# Reading a nanobody interface with a DksA/TraR zinc finger protein

The target is a DksA/TraR C4-type zinc finger domain-containing protein from Rhodospirillaceae. Its binding site is mostly helical and mixes hydrophobic side chains with charged and polar ones.

Target sequence: MCTEPDYNFFLRLLQEQKVQLQELIDNVRDNARPVELDQTKVGRLSRMDAMQSQAMAKETQRRRKTDITRIDAAIKRIKDADYGFCCVCDELIPKKRLEFDPATTTCVQCAQTHARPN

Starting nanobody (VHH) sequence: QVQLQESGGGLVQAGGSLRLSCAASGTIDIIFVMGWYRQAPGKEREFVAAINSRGITDYADSVKGRFTISRDNAKNTVYLQMNSLKPEDTAVYYCAVSEIYSVLKGDYDYWGQGTQVTVSS

Predicted complex (target, then binder):
């Protein structure tokens, strides 16, 4: 059964995902202060672990912001009535795949091959 | 800051079943997607299954109808029930978790060390 995407359902899902990501960004930004290290009790390896943990938290924040950009683009595609099509092969993306990740722009086959079907 | 501990692999005859588990621990905000990948010797790592925070699942065509992914959010644990196993399912199985929604390139934040699954004919 081939049906057009339920734009209202996916718009609400995308908006919910954006709110959740924005809350995590705001929360970690408030808690992203440099780690205070007790230099007299912390060895070189322990200081490296703390710095690595801070770097990973910063990368997660960047990825969350990128994910929001992806979600905003999907919201725009809904507003433009251009939502649910694979950007490589122009076929409809299966509803289940959109339910899994409503911001996806590729069908399963094109995502696996990245540049297939020239 | 997240550690993944896989379990449940082993040797099984074709047609048999195995249940894999993977528990996530450590400093965790929210895990949006949990998934399973596998890699046979000499092959690229391939997608097996994923489940998002709303419980929506996605499966590779080669395992649909035979494998079932599930998660227990209270334990931050993902499971893979593997039924009707074939020799082609022989691989090291890796769990992965993501703190964002996008996993299209298999670009998960954290990966387990893997558990061997061997299906004899």
């Amino acid at each position: 059964m081939c049906t057009e995407p339920d734009y209202n359902f996916f718009l609400r899902l995308l908006q919910e995902q954006k709110v959740q990501l924005q809350e995590l960004i705001d929360n970690v930004r408030d808690n992203a202060r440099p780690v205070e290290l007790d230099q007299t009790k912390v060895g070189r390896l322990s200081r490296m672990d703390a710095m690595q943990s801070q770097a990973m938290a910063k990368e997660t924040q960047r990825r969350r912001k990128t994910d929001i950009t992806r979600i905003d683009a999907a919201i725009k595609r809904i507003k433009d009535a251009d939502y649910g099509f694979c950007c490589v092969c122009d076929e409809l993306i299966p509803k289940k795949r959109l339910e899994f990740d409503p911001a996806t722009t590729t069908c399963v086959q094109c995502a696996q091959t990245h540049a297939r079907p020239n | 800051q997240v550690q993944l501990q896989e379990s449940g692999g082993g040797l099984v005859q074709a047609g048999g079943s195995l249940r894999l588990s993977c528990a996530a621990s450590g400093t965790i905000d929210i895990i949006f997607v949990m998934g399973w990948y596998r890699q046979a010797p000499g092959k690229e790592r391939e997608f097996v299954a994923a489940i998002n925070s709303r419980g929506i699942t996605d499966y590779a065509d080669s395992v649909k109808g035979r494998f079932t992914i599930s998660r227990d959010n209270a334990k931050n644990t993902v499971y893979l029930q593997m039924n009707s196993l074939k020799p082609e399912d022989t691989a090291v199985y890796y769990c992965a978790v993501s703190e964002i929604y996008s996993v299209l390139k298999g670009d998960y934040d954290y990966w387990g060390q893997g558990t061997q699954v061997t299906v004899s004919s």

Residues are numbered sequentially along each chain, with no antibody numbering scheme. All structures and binding outcomes here are computed rather than measured.

In the starting model, the binder's CDR1 loop reaches target L21, L24 and R64, CDR2 gathers around target F100, and CDR3 follows the helix bearing target R63, D67 and R70. Each step is compared with the baseline, meaning the best design so far. Substitutions are always in the binder.

## 1. Y101->F

Y101->F strengthens predicted binding to the target. This CDR3 ring still rests against target Q17 and L21, and its backbone still hydrogen-bonds to target D67. Removing the hydroxyl costs a hydrogen bond to target Q20, which perhaps never repaid the cost of taking that hydroxyl out of water. F101 enters the baseline.

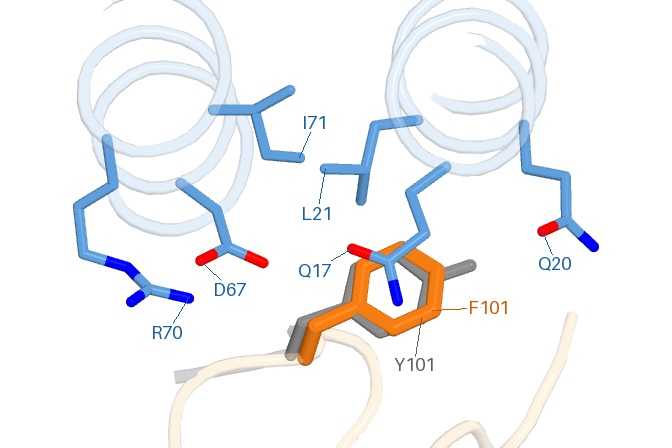
Y101->F near target Q17, Q20, L21 and D67, with the old side chain gray, the new one orange and target residues blue. Here and below, any dashes link polar atoms that lie close in one sampled model; the text goes by what most predictions agree on, which may be fewer bonds.

## 2. I56->N, D58->E, S102->F, Y108->L

Predicted affinity following these substitutions turns out lower. Binder E58 gains a salt bridge to target R97, and F102 reaches target D101, but binder V103 and L104 lose contact with target F100. Uncovering that ring may outweigh the gains, though no single substitution can be blamed. The baseline stays.

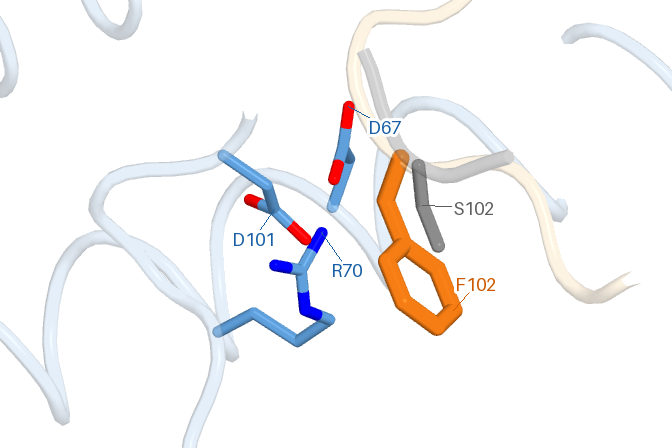
S102->F beside target D67, R70 and D101.

## 3. R54->F, I100->G

The variant with R54->F and I100->G is predicted to associate far less readily than the baseline and is dropped. In the baseline, R54 in CDR2 lies against target L13, while I100 in CDR3 meets target R63, R64 and D67. The variant cannot be placed reliably on the target, so its contacts are unknown.

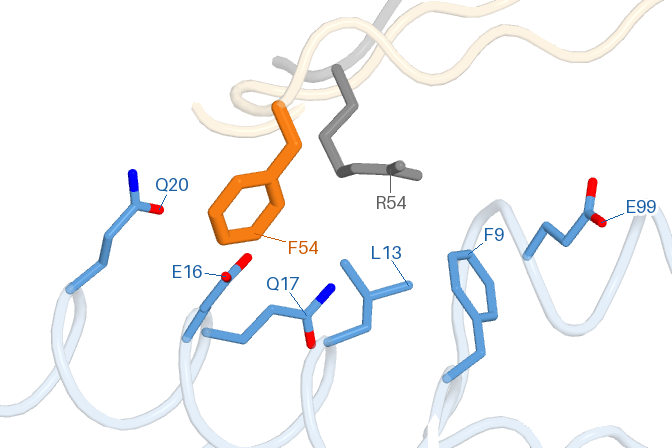
R54->F near target L13, E16 and Q17.

## 4. S98->T, L104->F, Y108->T, D109->N

Carrying these CDR3 substitutions, the binder forms a far weaker modelled interaction, and none is kept. No dependable bound arrangement emerges. Neutralizing D109 would remove its salt bridge to target R63, and enlarging L104 might crowd target F100, D101 and T104, but both ideas rest on the old contacts alone.

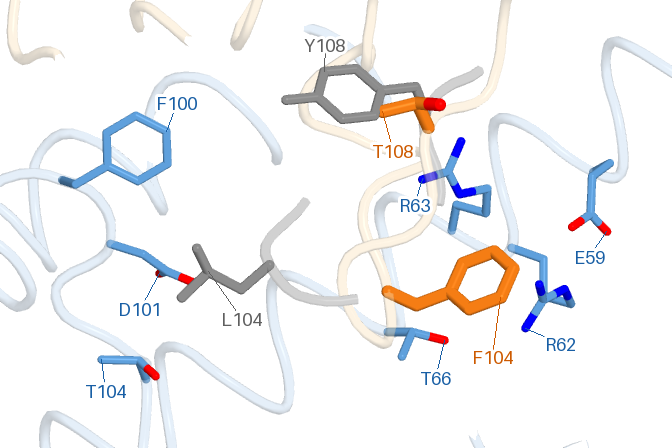
L104->F and Y108->T laid onto the earlier design's pose, near target R63, F100, D101 and T104.

## 5. I30->W, I100->W

Grafting I30->W and I100->W onto the baseline greatly loosens its predicted grip. Binder I30 in CDR1 had touched target L24, and I100 the helix around target R64. Tryptophan may be too bulky for one or both spots, although the variant's placement is too uncertain to tell. Both isoleucines stay.

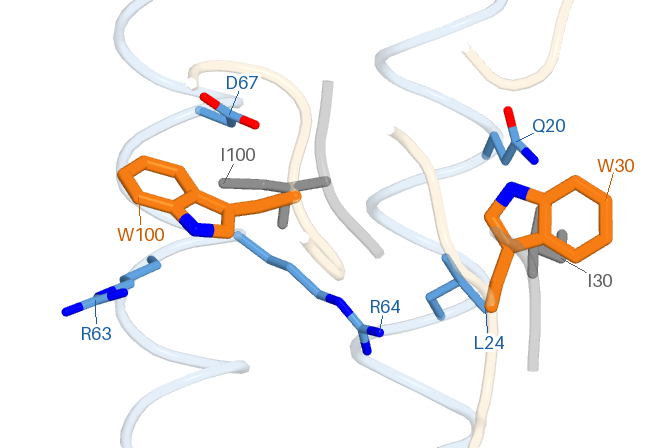
I100->W and I30->W with target L24, R63, R64 and D67.

## 6. R54->F, I100->H, K105->W, Y108->R

Predicted engagement of the target wanes sharply with this set, which is discarded. Binder K105 had no stable contact and Y108 only grazed target R63, whereas R54 and I100 were well seated. Disturbed packing or a new positive charge near target R63 could matter, but there is no trustworthy complex to inspect.

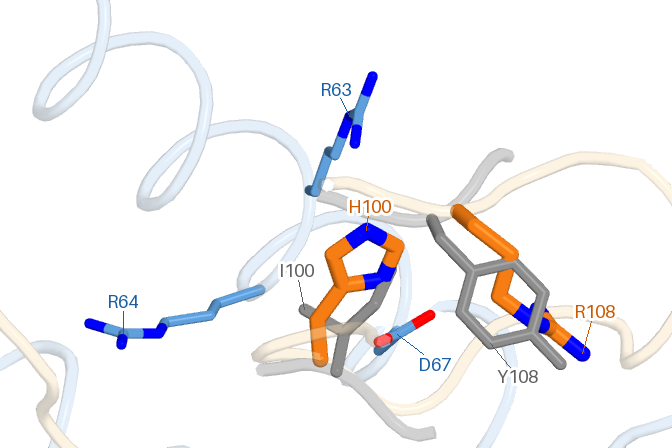
I100->H and Y108->R beside target R63, R64 and D67.

## 7. F101->I, D109->F

Together, F101->I and D109->F greatly weaken predicted binding, so the baseline holds. Binder I101 keeps the ring's partners, but F109 merely leans on target R63 where aspartate formed a salt bridge. Binder I100 also loses target D67. The missing charge pair is a plausible cause, though its effect cannot be separated from that of the missing ring.

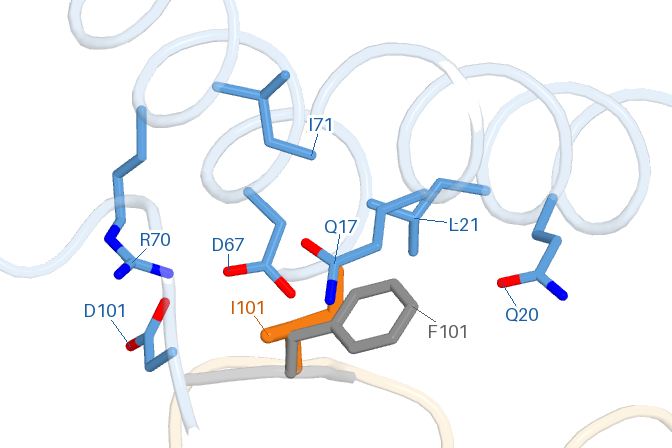
F101->I among target Q17, L21 and D67.

## 8. I100->G

Computed affinity following I100->G alone turns out lower. Isoleucine lay across target R63, R64 and D67, whereas glycine only brushes D67. Binder L104 also loses target F100. Even charged residues offer carbon-rich stems to pack against, so glycine probably forfeits useful surface while making the loop more flexible. I100 stays.

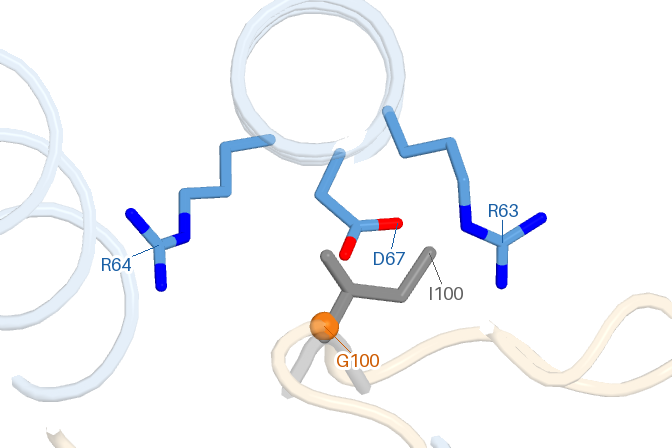
I100->G facing target R63, R64 and D67.

## 9. I30->Y, A50->P, F101->Y, G106->N

This variant is expected to associate far less readily than the baseline and is set aside. Both new tyrosines hydrogen-bond to target Q20, yet binder D58 and L104 come away from target F100. Binder P50 still touches that ring, though proline might strain the local backbone. The added hydrogen bonds apparently cannot compensate.

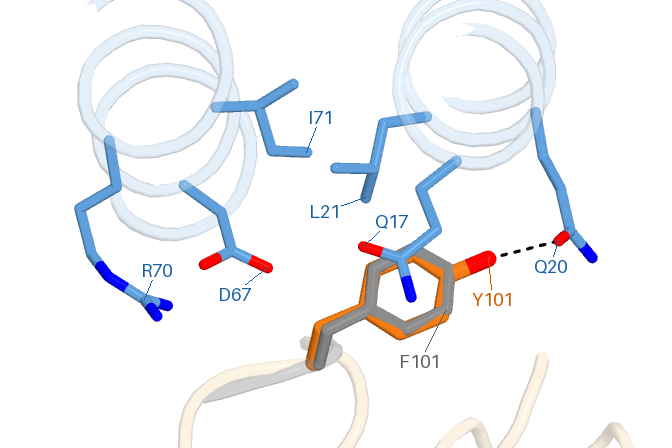
F101->Y near target Q17, Q20, L21 and D67.

## 10. I30->L, F101->Y

Carrying I30->L and F101->Y, the binder forms a weaker predicted interaction than the baseline. Binder L30 keeps target L24 and adds Q20, while Y101 restores its hydrogen bond to target Q20. The result agrees with the preference for phenylalanine in step 1, but leaves leucine's own effect unresolved. Neither is kept.

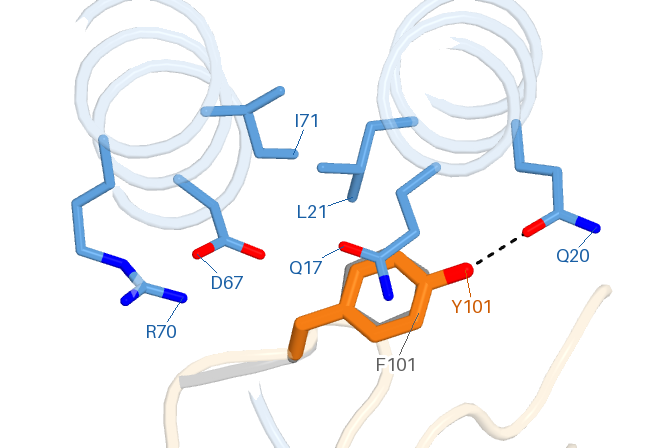
F101->Y with target Q20, L21, D67 and I71.

## 11. R54->F

Grafting R54->F alone onto the baseline loosens its modelled grip. The ring keeps target L13 and adds E16 and Q17, while binder K64 comes close to the like-charged target K96. Arginine may better suit the acidic target E16, its salt-bridge partner in the starting model. R54 stays, and both substitutions from step 3 now look unfavorable individually.

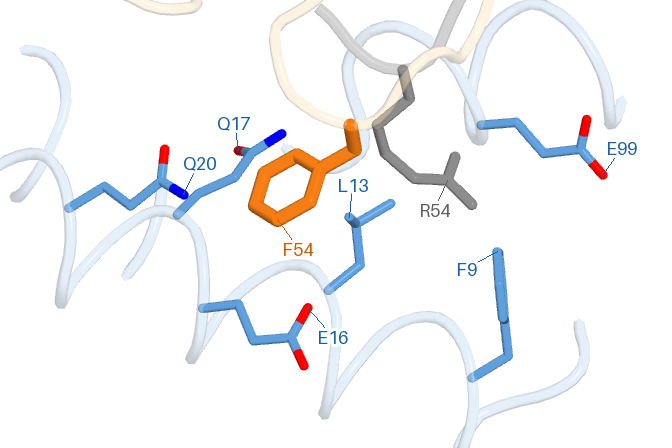
R54->F beside target F9, L13, E16 and Q17.

## 12. S102->N, V103->T, L104->E, D107->N

Predicted engagement intensifies with these CDR3 substitutions. Binder E104 trades leucine's packing for a salt bridge to target R97 and a hydrogen bond to target T104, despite lying near the acidic target D101. Binder N102 adds a backbone hydrogen bond to target D67, N107 hydrogen-bonds to target R63, and T103 only skims target F100.

Polar side chains seem to suit this charged stretch, though the credit belongs to the group. All four enter the baseline.

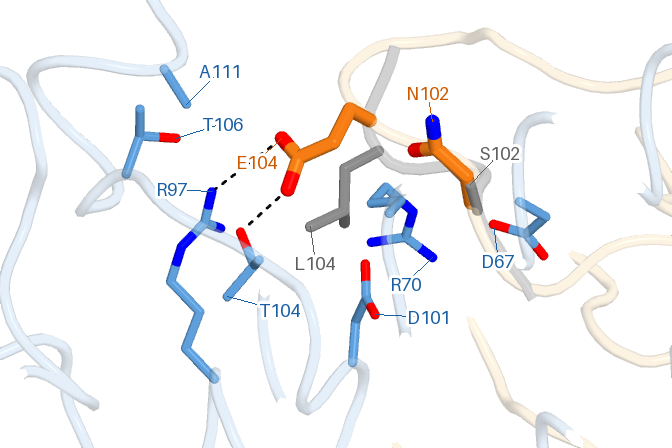
L104->E and S102->N among target D67, R70, R97, D101 and T104.

## 13. R54->K, F101->P, G106->L, Y108->W

These substitutions greatly weaken predicted binding and are not retained. Proline has no backbone amide hydrogen, so binder P101 cannot donate the hydrogen bond to target D67. Binder N107 also loses a hydrogen bond to target R63, and D58 leaves target F100. Poorer anchoring of CDR3 is a likely contributor.

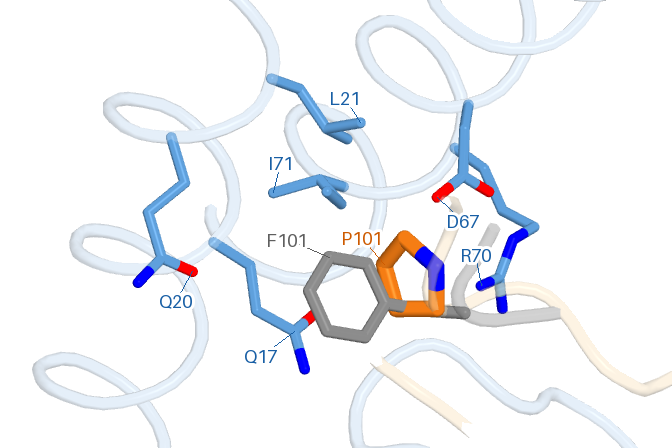
F101->P near target Q17, L21 and D67.

## 14. F32->Q, I100->E

Modelled affinity following F32->Q and I100->E turns out lower, leaving the baseline in place. Binder Q32 hydrogen-bonds to target Q20 but gives up the ring's packing against Q20 and L24. Binder E100 keeps target R63 and R64 but loses the like-charged D67. Lost hydrophobic contact may outweigh a new salt bridge between binder E99 and target R64.

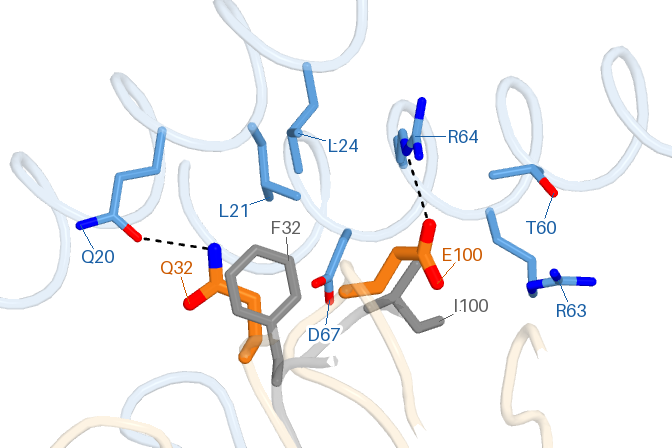
I100->E and F32->Q with target Q20, L24, R63, R64 and D67.

## 15. V33->E, F101->T, N102->Y, Y110->W

This variant is predicted to associate far less readily than the baseline and is dropped. The binder shifts on the target, losing hydrogen bonds from its positions 102, 104 and 107 to target D67, T104 and R63, respectively. Binder T101 adds a bond to target D67, but E33 puts a charge against the nonpolar target F100. Several changes could share the blame.

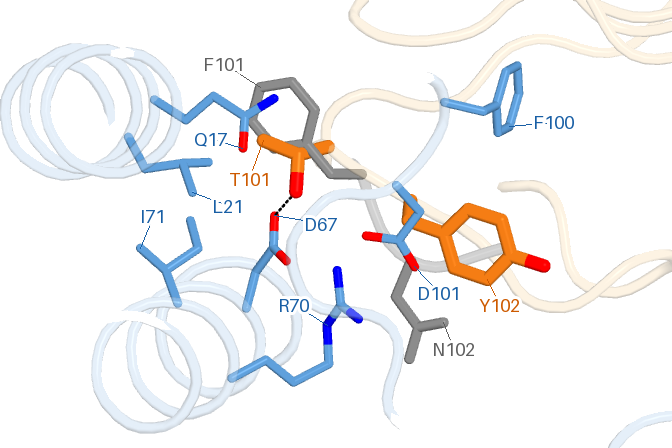
F101->T and N102->Y near target L21, D67, R70 and D101.

## 16. E99->L, K105->G

Carrying E99->L and K105->G, the binder forms a stronger predicted interaction. Binder E99 scarcely reached target R64, whereas L99 settles against target T60, and binder Y110 now meets target M56. Position 105 remains peripheral, with glycine grazing target R116 and P117.

Binder I30 loses target L24, and E104 its hydrogen bond to target T104. New packing or an easier loop turn may more than compensate. Both substitutions join the baseline.

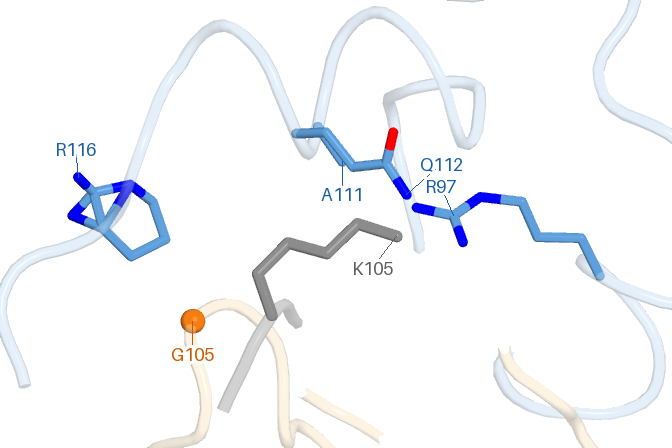
K105->G near target R97, A111, Q112 and R116.

## 17. L99->I, D109->N

Grafting L99->I and D109->N onto the baseline loosens its predicted grip. Binder I99 still touches target T60, but N109 loses the salt bridge to target R63, and binder N107 loses its backbone hydrogen bond to the same arginine. As in steps 4 and 7, the charge at 109 is implicated without being isolated. Neither substitution is kept.

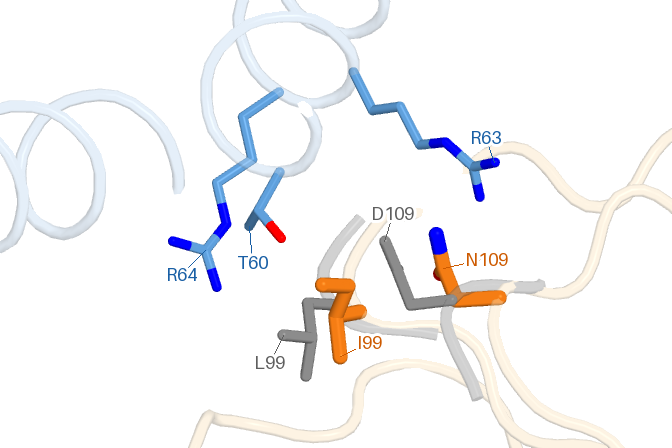
L99->I and D109->N beside target T60, R63 and R64.

## 18. D29->E

Predicted engagement by the D29->E variant persists essentially unchanged. The longer CDR1 side chain preserves the salt bridge to target R64 and adds contact with target L24, without evident benefit. Either acid appears to serve, and the baseline keeps D29.

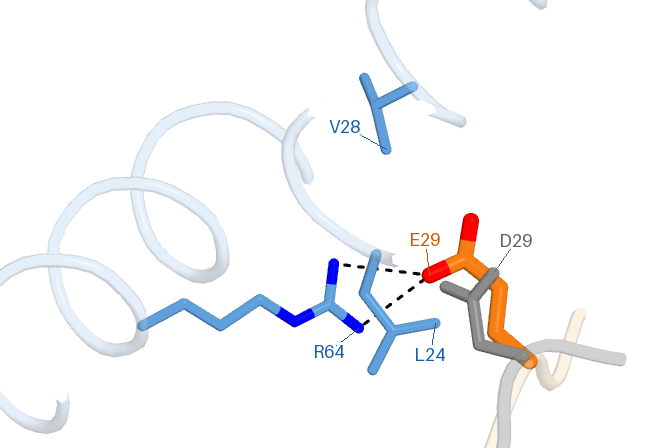
D29->E with target L24, V28 and R64.

## The resulting design and what the target wants

The best design is the baseline from step 16, predicted to bind far better than the start and with a confidently modelled interface. It carries E99->L, Y101->F, S102->N, V103->T, L104->E, K105->G and D107->N.

Final sequence: QVQLQESGGGLVQAGGSLRLSCAASGTIDIIFVMGWYRQAPGKEREFVAAINSRGITDYADSVKGRFTISRDNAKNTVYLQMNSLKPEDTAVYYCAVSLIFNTEGGNYDYWGQGTQVTVSS

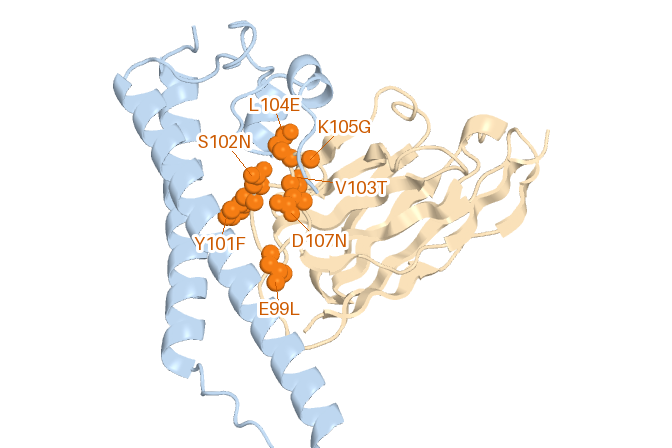
The whole final complex, with the target pale blue, the binder pale orange and side chains that differ from the start as orange spheres.

The predictions favor a hydrophobic run in CDR3: L99 against target T60, I100 across target R63, R64 and D67, and F101 against target Q17 and L21, with its backbone free to bond to D67. Around that run they favor polar partners: an acid at 29 for target R64, N102 for target D67 and R70, E104 for target R97, and N107 and D109 for target R63. In CDR2, they favor keeping R54 by target L13, and A50, N52, I56 and D58 around target F100.

Single substitutions argue against glycine at binder position 100, tyrosine at 101 and phenylalanine at 54. Grouped substitutions suggest, less firmly, avoiding bulky rings at 100, proline at 101, a neutral residue at 109, and hydrogen bonds to target Q20 gained at the expense of packing.